Interviewer: How does a nanobody grip a patch of helices and loops where acidic, basic and greasy side chains lie side by side? That is the problem posed by a bacterial protein annotated as Bacteriocin-protection, YdeI or OmpD-Associated.

The target, possibly a single domain, is: MNEPGLEQVRAAKADGRWDNANTASELNVPEDFLAALEDNPEAKRFFDTLNKSSRYVIAHELTNAKKTVTRKKRFNKFLNMLLRGAKP

The starting nanobody is: EVQLQASGGGLVQAGGSLRLSCAASRSPLPLLRMGWYRQAPGKQRELVASIFDDGETQYPDSVKGRFAISRDNAENTVYLQMNSLKPEDTAVYYCNTTDSFGRSFWGQGTQVTVSS

In silico complex, binder last:
């Protein structure tokens, strides 16, 4: 392991699985959450199995949090769910 | 930044037990998850135990009932108790943490060898 999320993206099973990161739903996911996923392969693999509506819920709730405390709680909730393999 | 030191590996007979430990030597930060992975030669690294910030634990079927993860928040240490060891448990074992910013940190591996 190394510079984690970045190396995994480059080492690339980039053929079909990498394409999921470029969907419109992926473009709405905040960059810090994407970095967290790249740094946690189990969470990333589970996130990639989610349908678009589930991915959208994550992106929407993080983007629309008005207060920093609320955003942090949502961030940790969603990442924790993905680390466990649970759908939001 | 979290620094992880894993220890407790070694050679053990099949049916035996080992206890691995992993100490975090950095200032305490909220950790969402701590876990243990293993990697045998020629195989992909696999998760063998997780413990989450609420105390929930998860194990794959291959070790369930034989391995137990626990944590000591006062010492920033996570443990893996491995019982009823089998030769197929032979691997390098790594501890890993995910902090509240989603950053993942890895310890140095410790070799576990189970002879038949």
């Amino acid at each position: 392991m190394n510079e984690p999320g970045l190396e995994q993206v480059r080492a690339a099973k980039a053929d079909g699985r990498w394409d999921n990161a470029n969907t419109a739903s992926e473009l709405n996911v905040p960059e810090d959450f994407l970095a967290a996923l790249e740094d946690n392969p189990e969470a990333k693999r589970f996130f990639d199995t989610l349908n678009k509506s589930s991915r959208y819920v994550i992106a929407h709730e993080l983007t629309n949090a008005k207060k920093t405390v609320t955003r942090k709680k949502r961030f940790n909730k969603f990442l924790n769910m993905l680390l466990r393999g649970a759908k939001p | 930044e979290v620094q992880l030191q894993a220890s407790g590996g070694g050679l053990v007979q099949a049916g035996g037990s080992l206890r691995l430990s992993c100490a975090a030597s950095r200032s305490p930060l909220p950790l969402l998850r701590m876990g243990w992975y293993r990697q045998a030669p020629g195989k992909q690294r696999e998760l063998v135990a997780s413990i989450f910030d609420d105390g929930e634990t998860q194990y794959p079927d291959s070790v369930k009932g034989r391995f137990a993860i626990s944590r000591d928040n006062a010492e920033n240490t996570v443990y893996l108790q491995m019982n009823s060891l089998k030769p197929e448990d032979t691997a390098v074992y790594y501890c890993n943490t995910t902090d509240s910013f989603g950053r993942s940190f890895w310890g140095q591996g410790t070799q576990v060898t189970v002879s038949s």

Designer: The structures and binding effects are all computed estimates, untested by experiment. Numbering runs sequentially along each chain, without an antibody scheme. Every mutation is in the binder, and each variant is built on and compared with the incumbent, the best design so far.

Interviewer: Take Q58L with G102A. In CDR2, Q58 hydrogen-bonds to the backbone of target R84; in CDR3, the G102 backbone bonds to target N40. How is the thermodynamic favourability of binding affected?

Designer: It is predicted to fall sharply, with no reliable placement for the nanobody. Leucine cannot make glutamine's hydrogen bond, and alanine may crowd the loop near N40, but either could be responsible. The starting design stays.

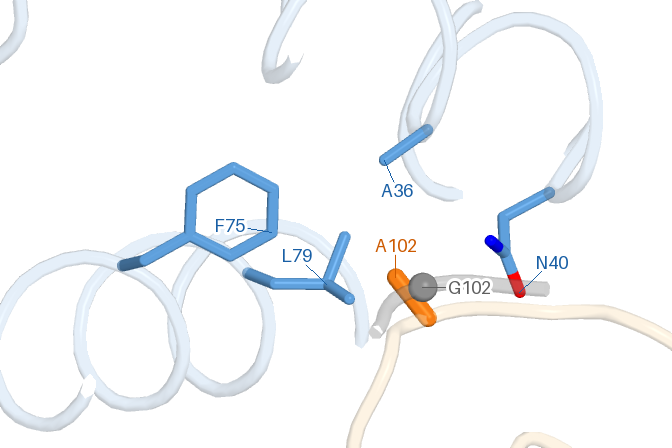
G102A near target A36, N40, F75 and L79, with the old side chain gray, the new one orange and target residues blue. In every panel, a dashed line is a polar contact in that particular model; the text goes by what most predictions agree on, which may be fewer bonds.

Interviewer: Consider F101L, in CDR3, where the phenylalanine only grazes target A36, K72 and F75. Is binding stronger or weaker?

Designer: Stronger, by prediction, making this the incumbent. Leucine still only brushes A36 and F75, and binder D53 loses a hydrogen bond to target N80, so the contacts don't explain the gain. A smaller hydrophobic side chain may simply fit more easily.

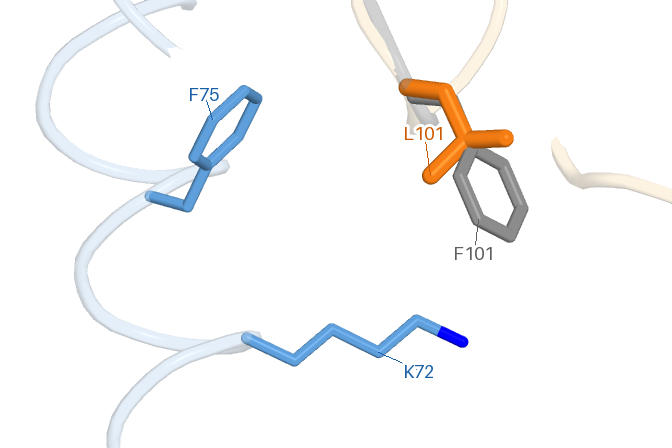
F101L with target K72 and F75.

Interviewer: In CDR1, R33 rests against target L83. Does the R33S variant hold on more tightly?

Designer: Seemingly not; its modelled grip loosens greatly, and no dependable pose emerges. In this setting, arginine's long aliphatic stem may provide cover for L83 that serine cannot. The mutation is set aside.

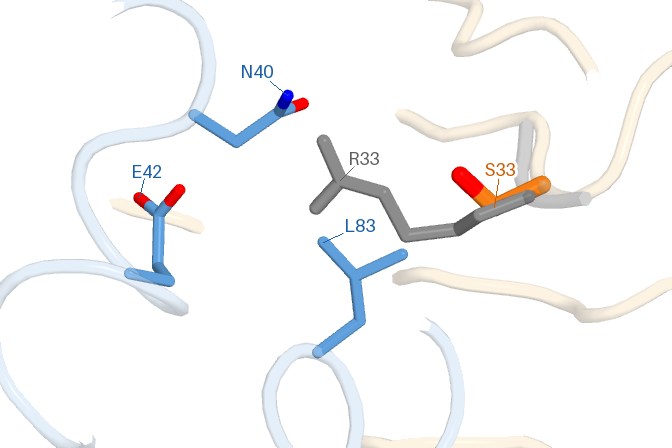
R33S with target N40, E42 and L83, the variant superimposed on the earlier design's pose.

Interviewer: D99, in CDR3, has no consistent contact with the target. How does D99Y change binding?

Designer: It boosts predicted binding and is carried forward. Tyrosine makes no consistent contact either, but its neighbours adjust: T98 settles against target L83, S100 hydrogen-bonds to N76, and L101 nestles against F75. Meanwhile, hydrogen bonds from binder Y37 to target E42 and from the S104 backbone to target D39 go, as does T98's packing against N40. The benefit is probably indirect, through the loop's shape.

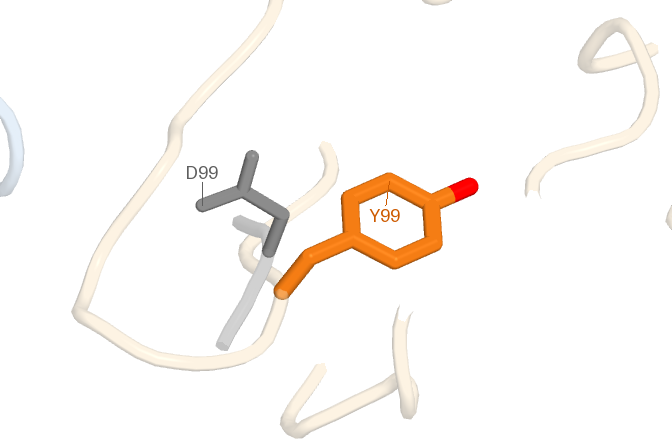
D99Y, with no target residue near enough to draw.

Interviewer: S100D replaces that serine bonded to target N76. True or false: this variant binds less tightly than the incumbent.

Designer: True, it is expected to bind less tightly, so serine stays. Aspartate only skims N76, and T98's renewed packing against target N40 doesn't compensate. A small neutral hydroxyl, able to donate or accept a hydrogen bond, probably suits this spot better than a carboxylate.

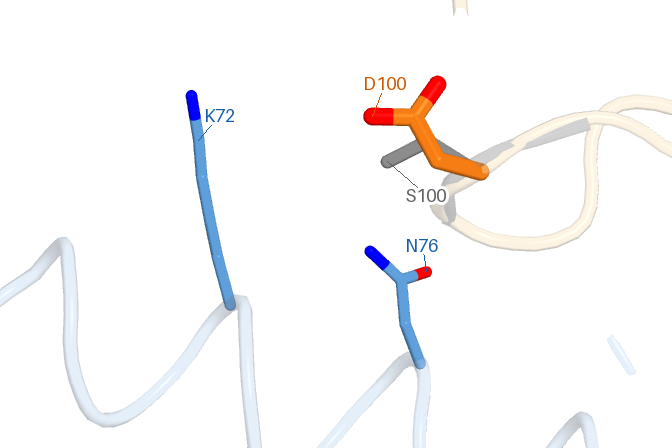
S100D with target K72 and N76.

Interviewer: Judge Q58Y, given that the glutamine lies against target R84 and bonds to its backbone. Does binding drop?

Designer: Yes, the prediction is a drop, and Q58 remains. Tyrosine keeps no lasting contact with the target. Its rigid ring presumably cannot put a hydrogen-bond donor where the flexible amide does.

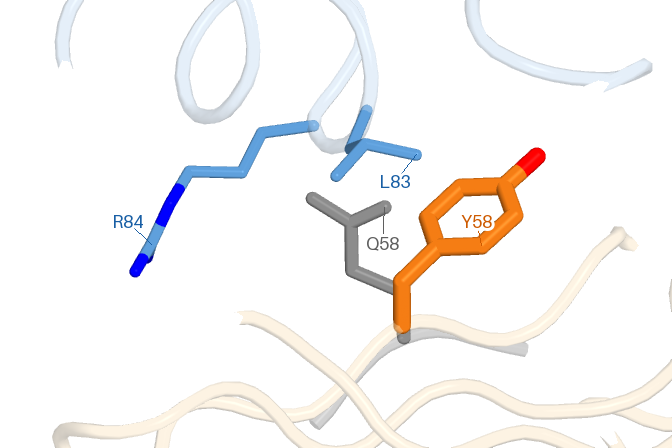
Q58Y with target L83 and R84.

Interviewer: Now D53H with L101Y. In CDR2, D53 forms a salt bridge with target R84. L101 lies against target K72 and F75, its backbone bonded to N76. What happens to the favourability of binding?

Designer: It goes down in the calculation, so neither mutation is kept. Histidine gives up the salt bridge and only brushes N80 and R84. Tyrosine retains leucine's contacts and also presses against N76, while S100 loses its bond to that residue and T98 regains packing against N40. The lost charge or the bulkier ring could be responsible.

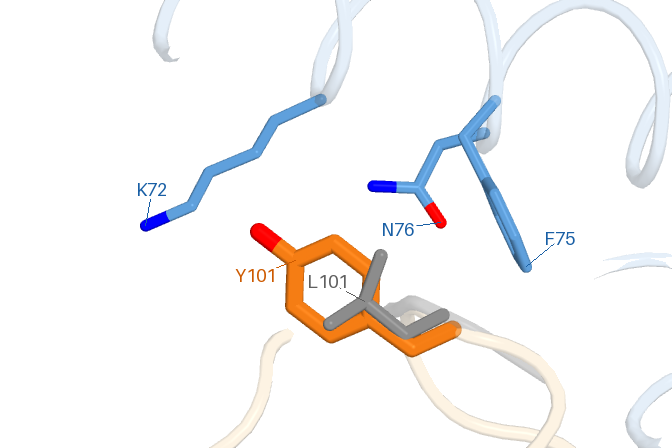
L101Y with target K72, F75 and N76.

Interviewer: Pair L32I with R33S in CDR1, where L32 leans on target L79 and R33 on L83. Stronger or weaker?

Designer: Stronger in the model, and both mutations enter the incumbent. I32 lightly touches N76, L79, N80 and L83, while S33 just grazes L83. T98 loses its packing against L83, but framework Y37 now meets target P41 and bonds to the E42 backbone. The pair may let the framework sit more snugly. Since R33S alone is predicted to be very damaging earlier, its effect seems to depend on context, whether I32, the intervening Y99 or both.

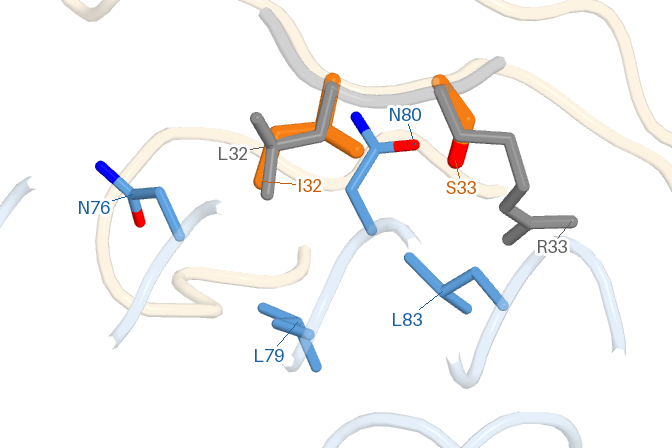
L32I and R33S with target N76, L79, N80 and L83.

Interviewer: D54, in CDR2, makes a salt bridge with target R84. Does the D54S variant hold on more tightly?

Designer: Seemingly not; its predicted grip stays similar, and the incumbent stands. Serine has no persistent target contact, while I32 moves against target N76 and N80. That packing may compensate, or binder E56, which also pairs with R84, may supply enough charge.

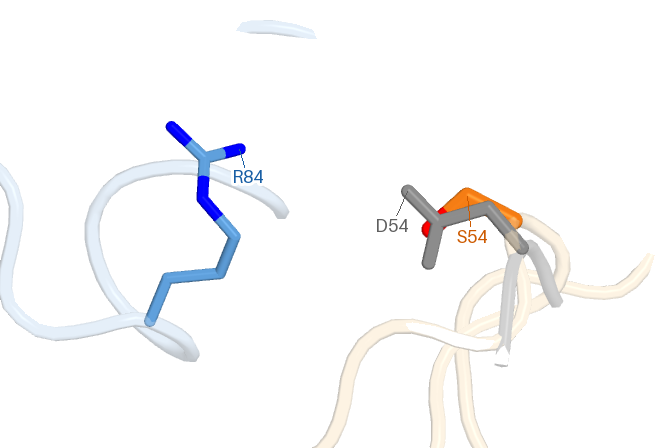
D54S with target R84.

Interviewer: By now D53 makes only glancing contact with target R84. Briefly, what does D53A do?

Designer: It leaves computed binding about as is, and is not adopted. Alanine has no regular contact, and I32 again meets N76 and N80. In this incumbent, the aspartate apparently contributes little.

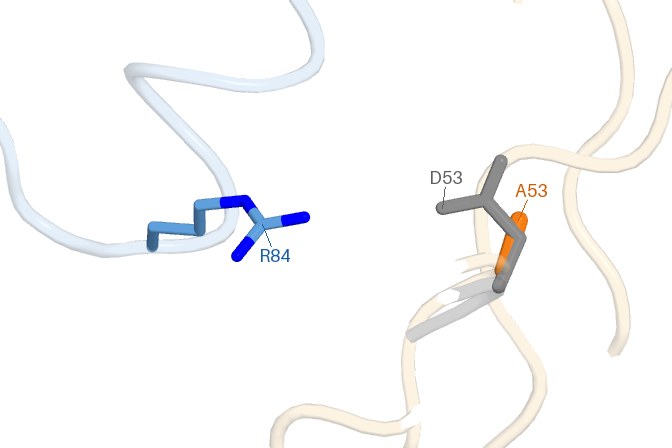
D53A with target R84.

Interviewer: L101D replaces the leucine that lies against target K72 and F75 and bonds through its backbone to N76. True or false: the variant binds less tightly than the incumbent.

Designer: True, it is predicted to bind far less tightly, so leucine stays. The pose shifts and aspartate holds no stable contact. The hydrogen bonds from binder Y37, S100 and S104 to target E42, N76 and D39 respectively disappear. K72 might look like a partner for an acid, but this position probably needs a nonpolar surface against the lysine's stem and the F75 ring.

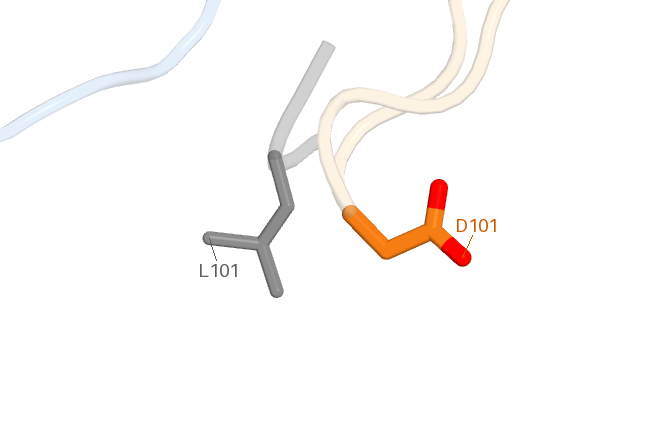
L101D, with the old binder superimposed on the new pose and no target residue near enough to draw.

Interviewer: Judge T98N, where the CDR3 threonine hydrogen-bonds to target N40. Does binding drop?

Designer: Yes, steeply in the model, and T98 is retained. Asparagine lies against L83 instead of bonding to N40, and G102 loses its backbone bond to N40 too. Added packing between I32 and target N80 doesn't make up for it. Threonine's short, branched side chain likely positions both its hydroxyl and the loop around N40.

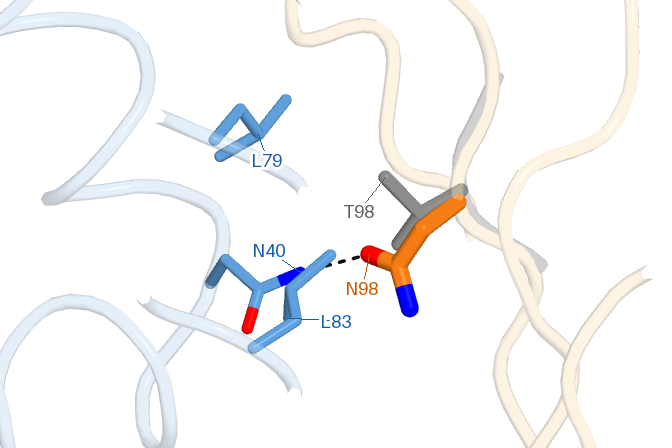
T98N with target N40, L79 and L83.

Interviewer: Combine G102F and S104R in CDR3. The G102 backbone bonds to target N40, while S104 sits against target D39 and bonds to its backbone. How is the favourability of binding affected?

Designer: The computed value plunges, with no trustworthy pose, and the incumbent is unchanged. Both mutations add considerable bulk to a loop that runs close to the target, so crowding is plausible, though this variant alone cannot say where.

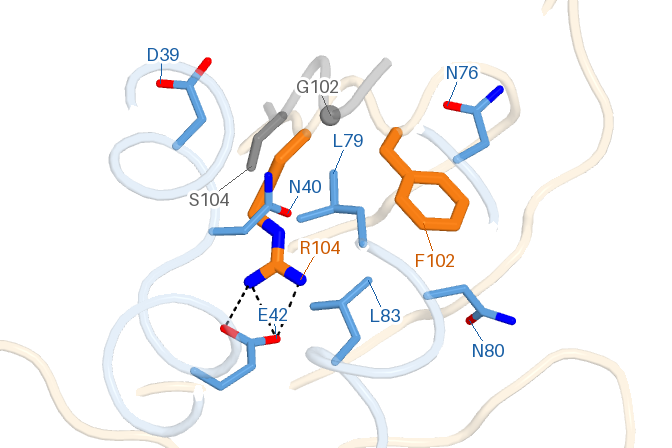
G102F and S104R with target D39, N40, E42, N76, L79, N80 and L83.

Interviewer: And S104R by itself, replacing that serine at target D39: stronger or weaker?

Designer: Neither; predicted binding is about equal, so serine stays. Arginine lies along D39 and N40, hydrogen-bonds to N40 and forms a salt bridge with E42. Binder Y37 gains a bond to E42, and I32 meets N80. Losing the bond to the D39 backbone, and the cost of desolvating and ordering arginine, may cancel these gains. This tolerance points to G102F as the likely problem in the pair.

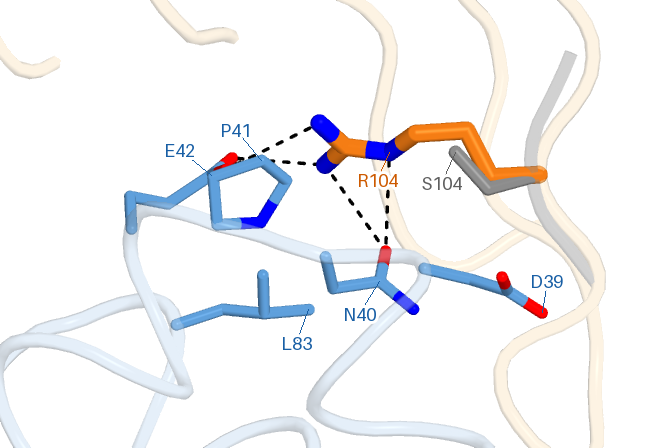
S104R with target D39, N40, P41, E42 and L83.

Interviewer: In CDR2, F52 covers target L83 and R84, and D54 pairs with R84. Does a variant with F52E and D54Q hold on more tightly?

Designer: Seemingly not; its modelled grip loosens drastically, leaving no credible pose, and both mutations are dropped. Because position 54 tolerates serine, I suspect F52E, which swaps a ring for a charge beside greasy L83. That mutation is never isolated, however.

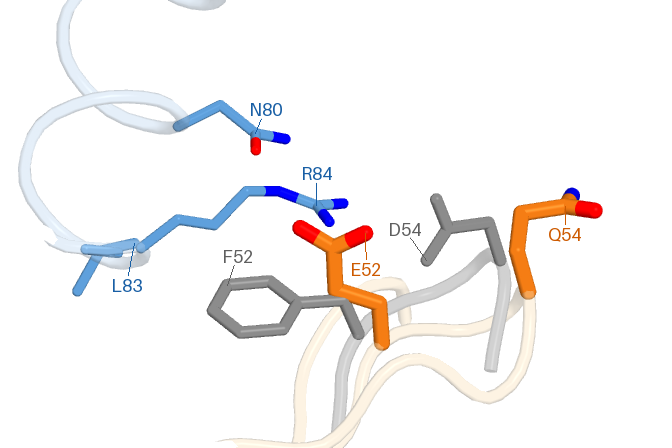
F52E and D54Q with target N80, L83 and R84, the variant superimposed on the earlier design's pose.

Interviewer: L101 contacts target K72 and F75, with its backbone bond to N76. How does L101I change binding?

Designer: It erodes predicted binding, and leucine remains. Isoleucine keeps the same contacts, so they don't explain the loss. Branching nearer the backbone may subtly worsen the fit.

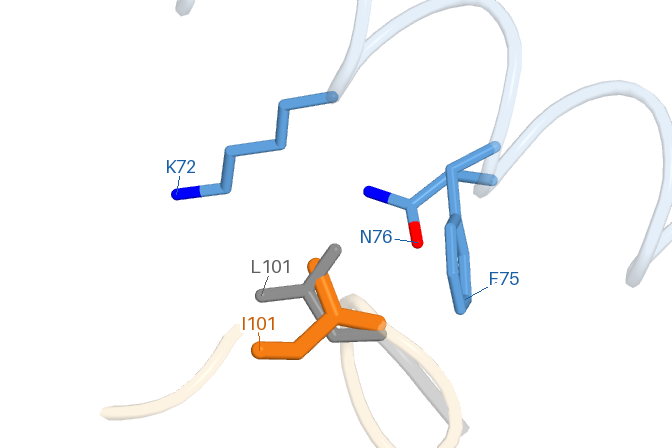
L101I with target K72, F75 and N76.

Interviewer: Which design comes out best overall?

Designer: The one carrying L32I, R33S, D99Y and F101L. It is predicted to bind far better than the start, with a confidently modelled interface.

Its sequence is: EVQLQASGGGLVQAGGSLRLSCAASRSPLPLISMGWYRQAPGKQRELVASIFDDGETQYPDSVKGRFAISRDNAENTVYLQMNSLKPEDTAVYYCNTTYSLGRSFWGQGTQVTVSS

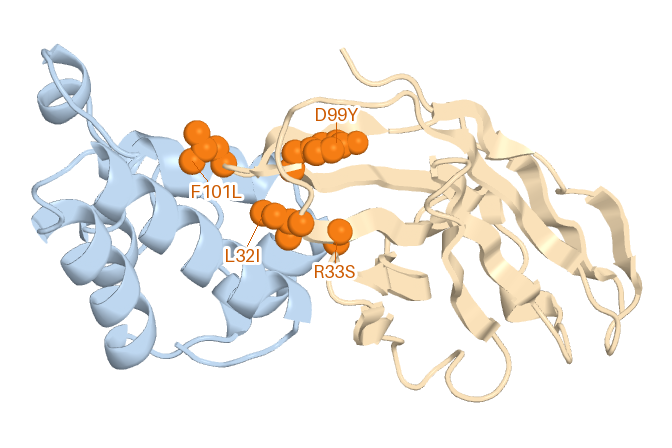
The final complex, with the target pale blue, the binder pale orange and side chains that differ from the start as orange spheres.

Interviewer: What does this target want from a binder?

Designer: In CDR3, the predictions favor threonine at 98 and probably glycine at 102 to hydrogen-bond with target N40, serine at 100 for N76, and leucine at 101 against K72 and F75. Tyrosine at 99 seems to help indirectly, and 104 accepts serine or arginine.

In CDR2, they favor glutamine at 58 beside target R84 and, less certainly, phenylalanine at 52 over L83 and R84. Binder D54 and E56 pair with R84, though the acids at 53 and 54 each appear dispensable alone. In CDR1, I32 and S33 are favored as a pair. Framework Y37, L47 and W106 complete the modelled interface around target P41 and E42.

The predictions argue against aspartate at 100 or 101, isoleucine at 101, asparagine at 98, tyrosine at 58 and, probably, bulk at 102 or charge at 52. Overall, they favor close fit and well-placed neutral hydrogen bonds over added charge.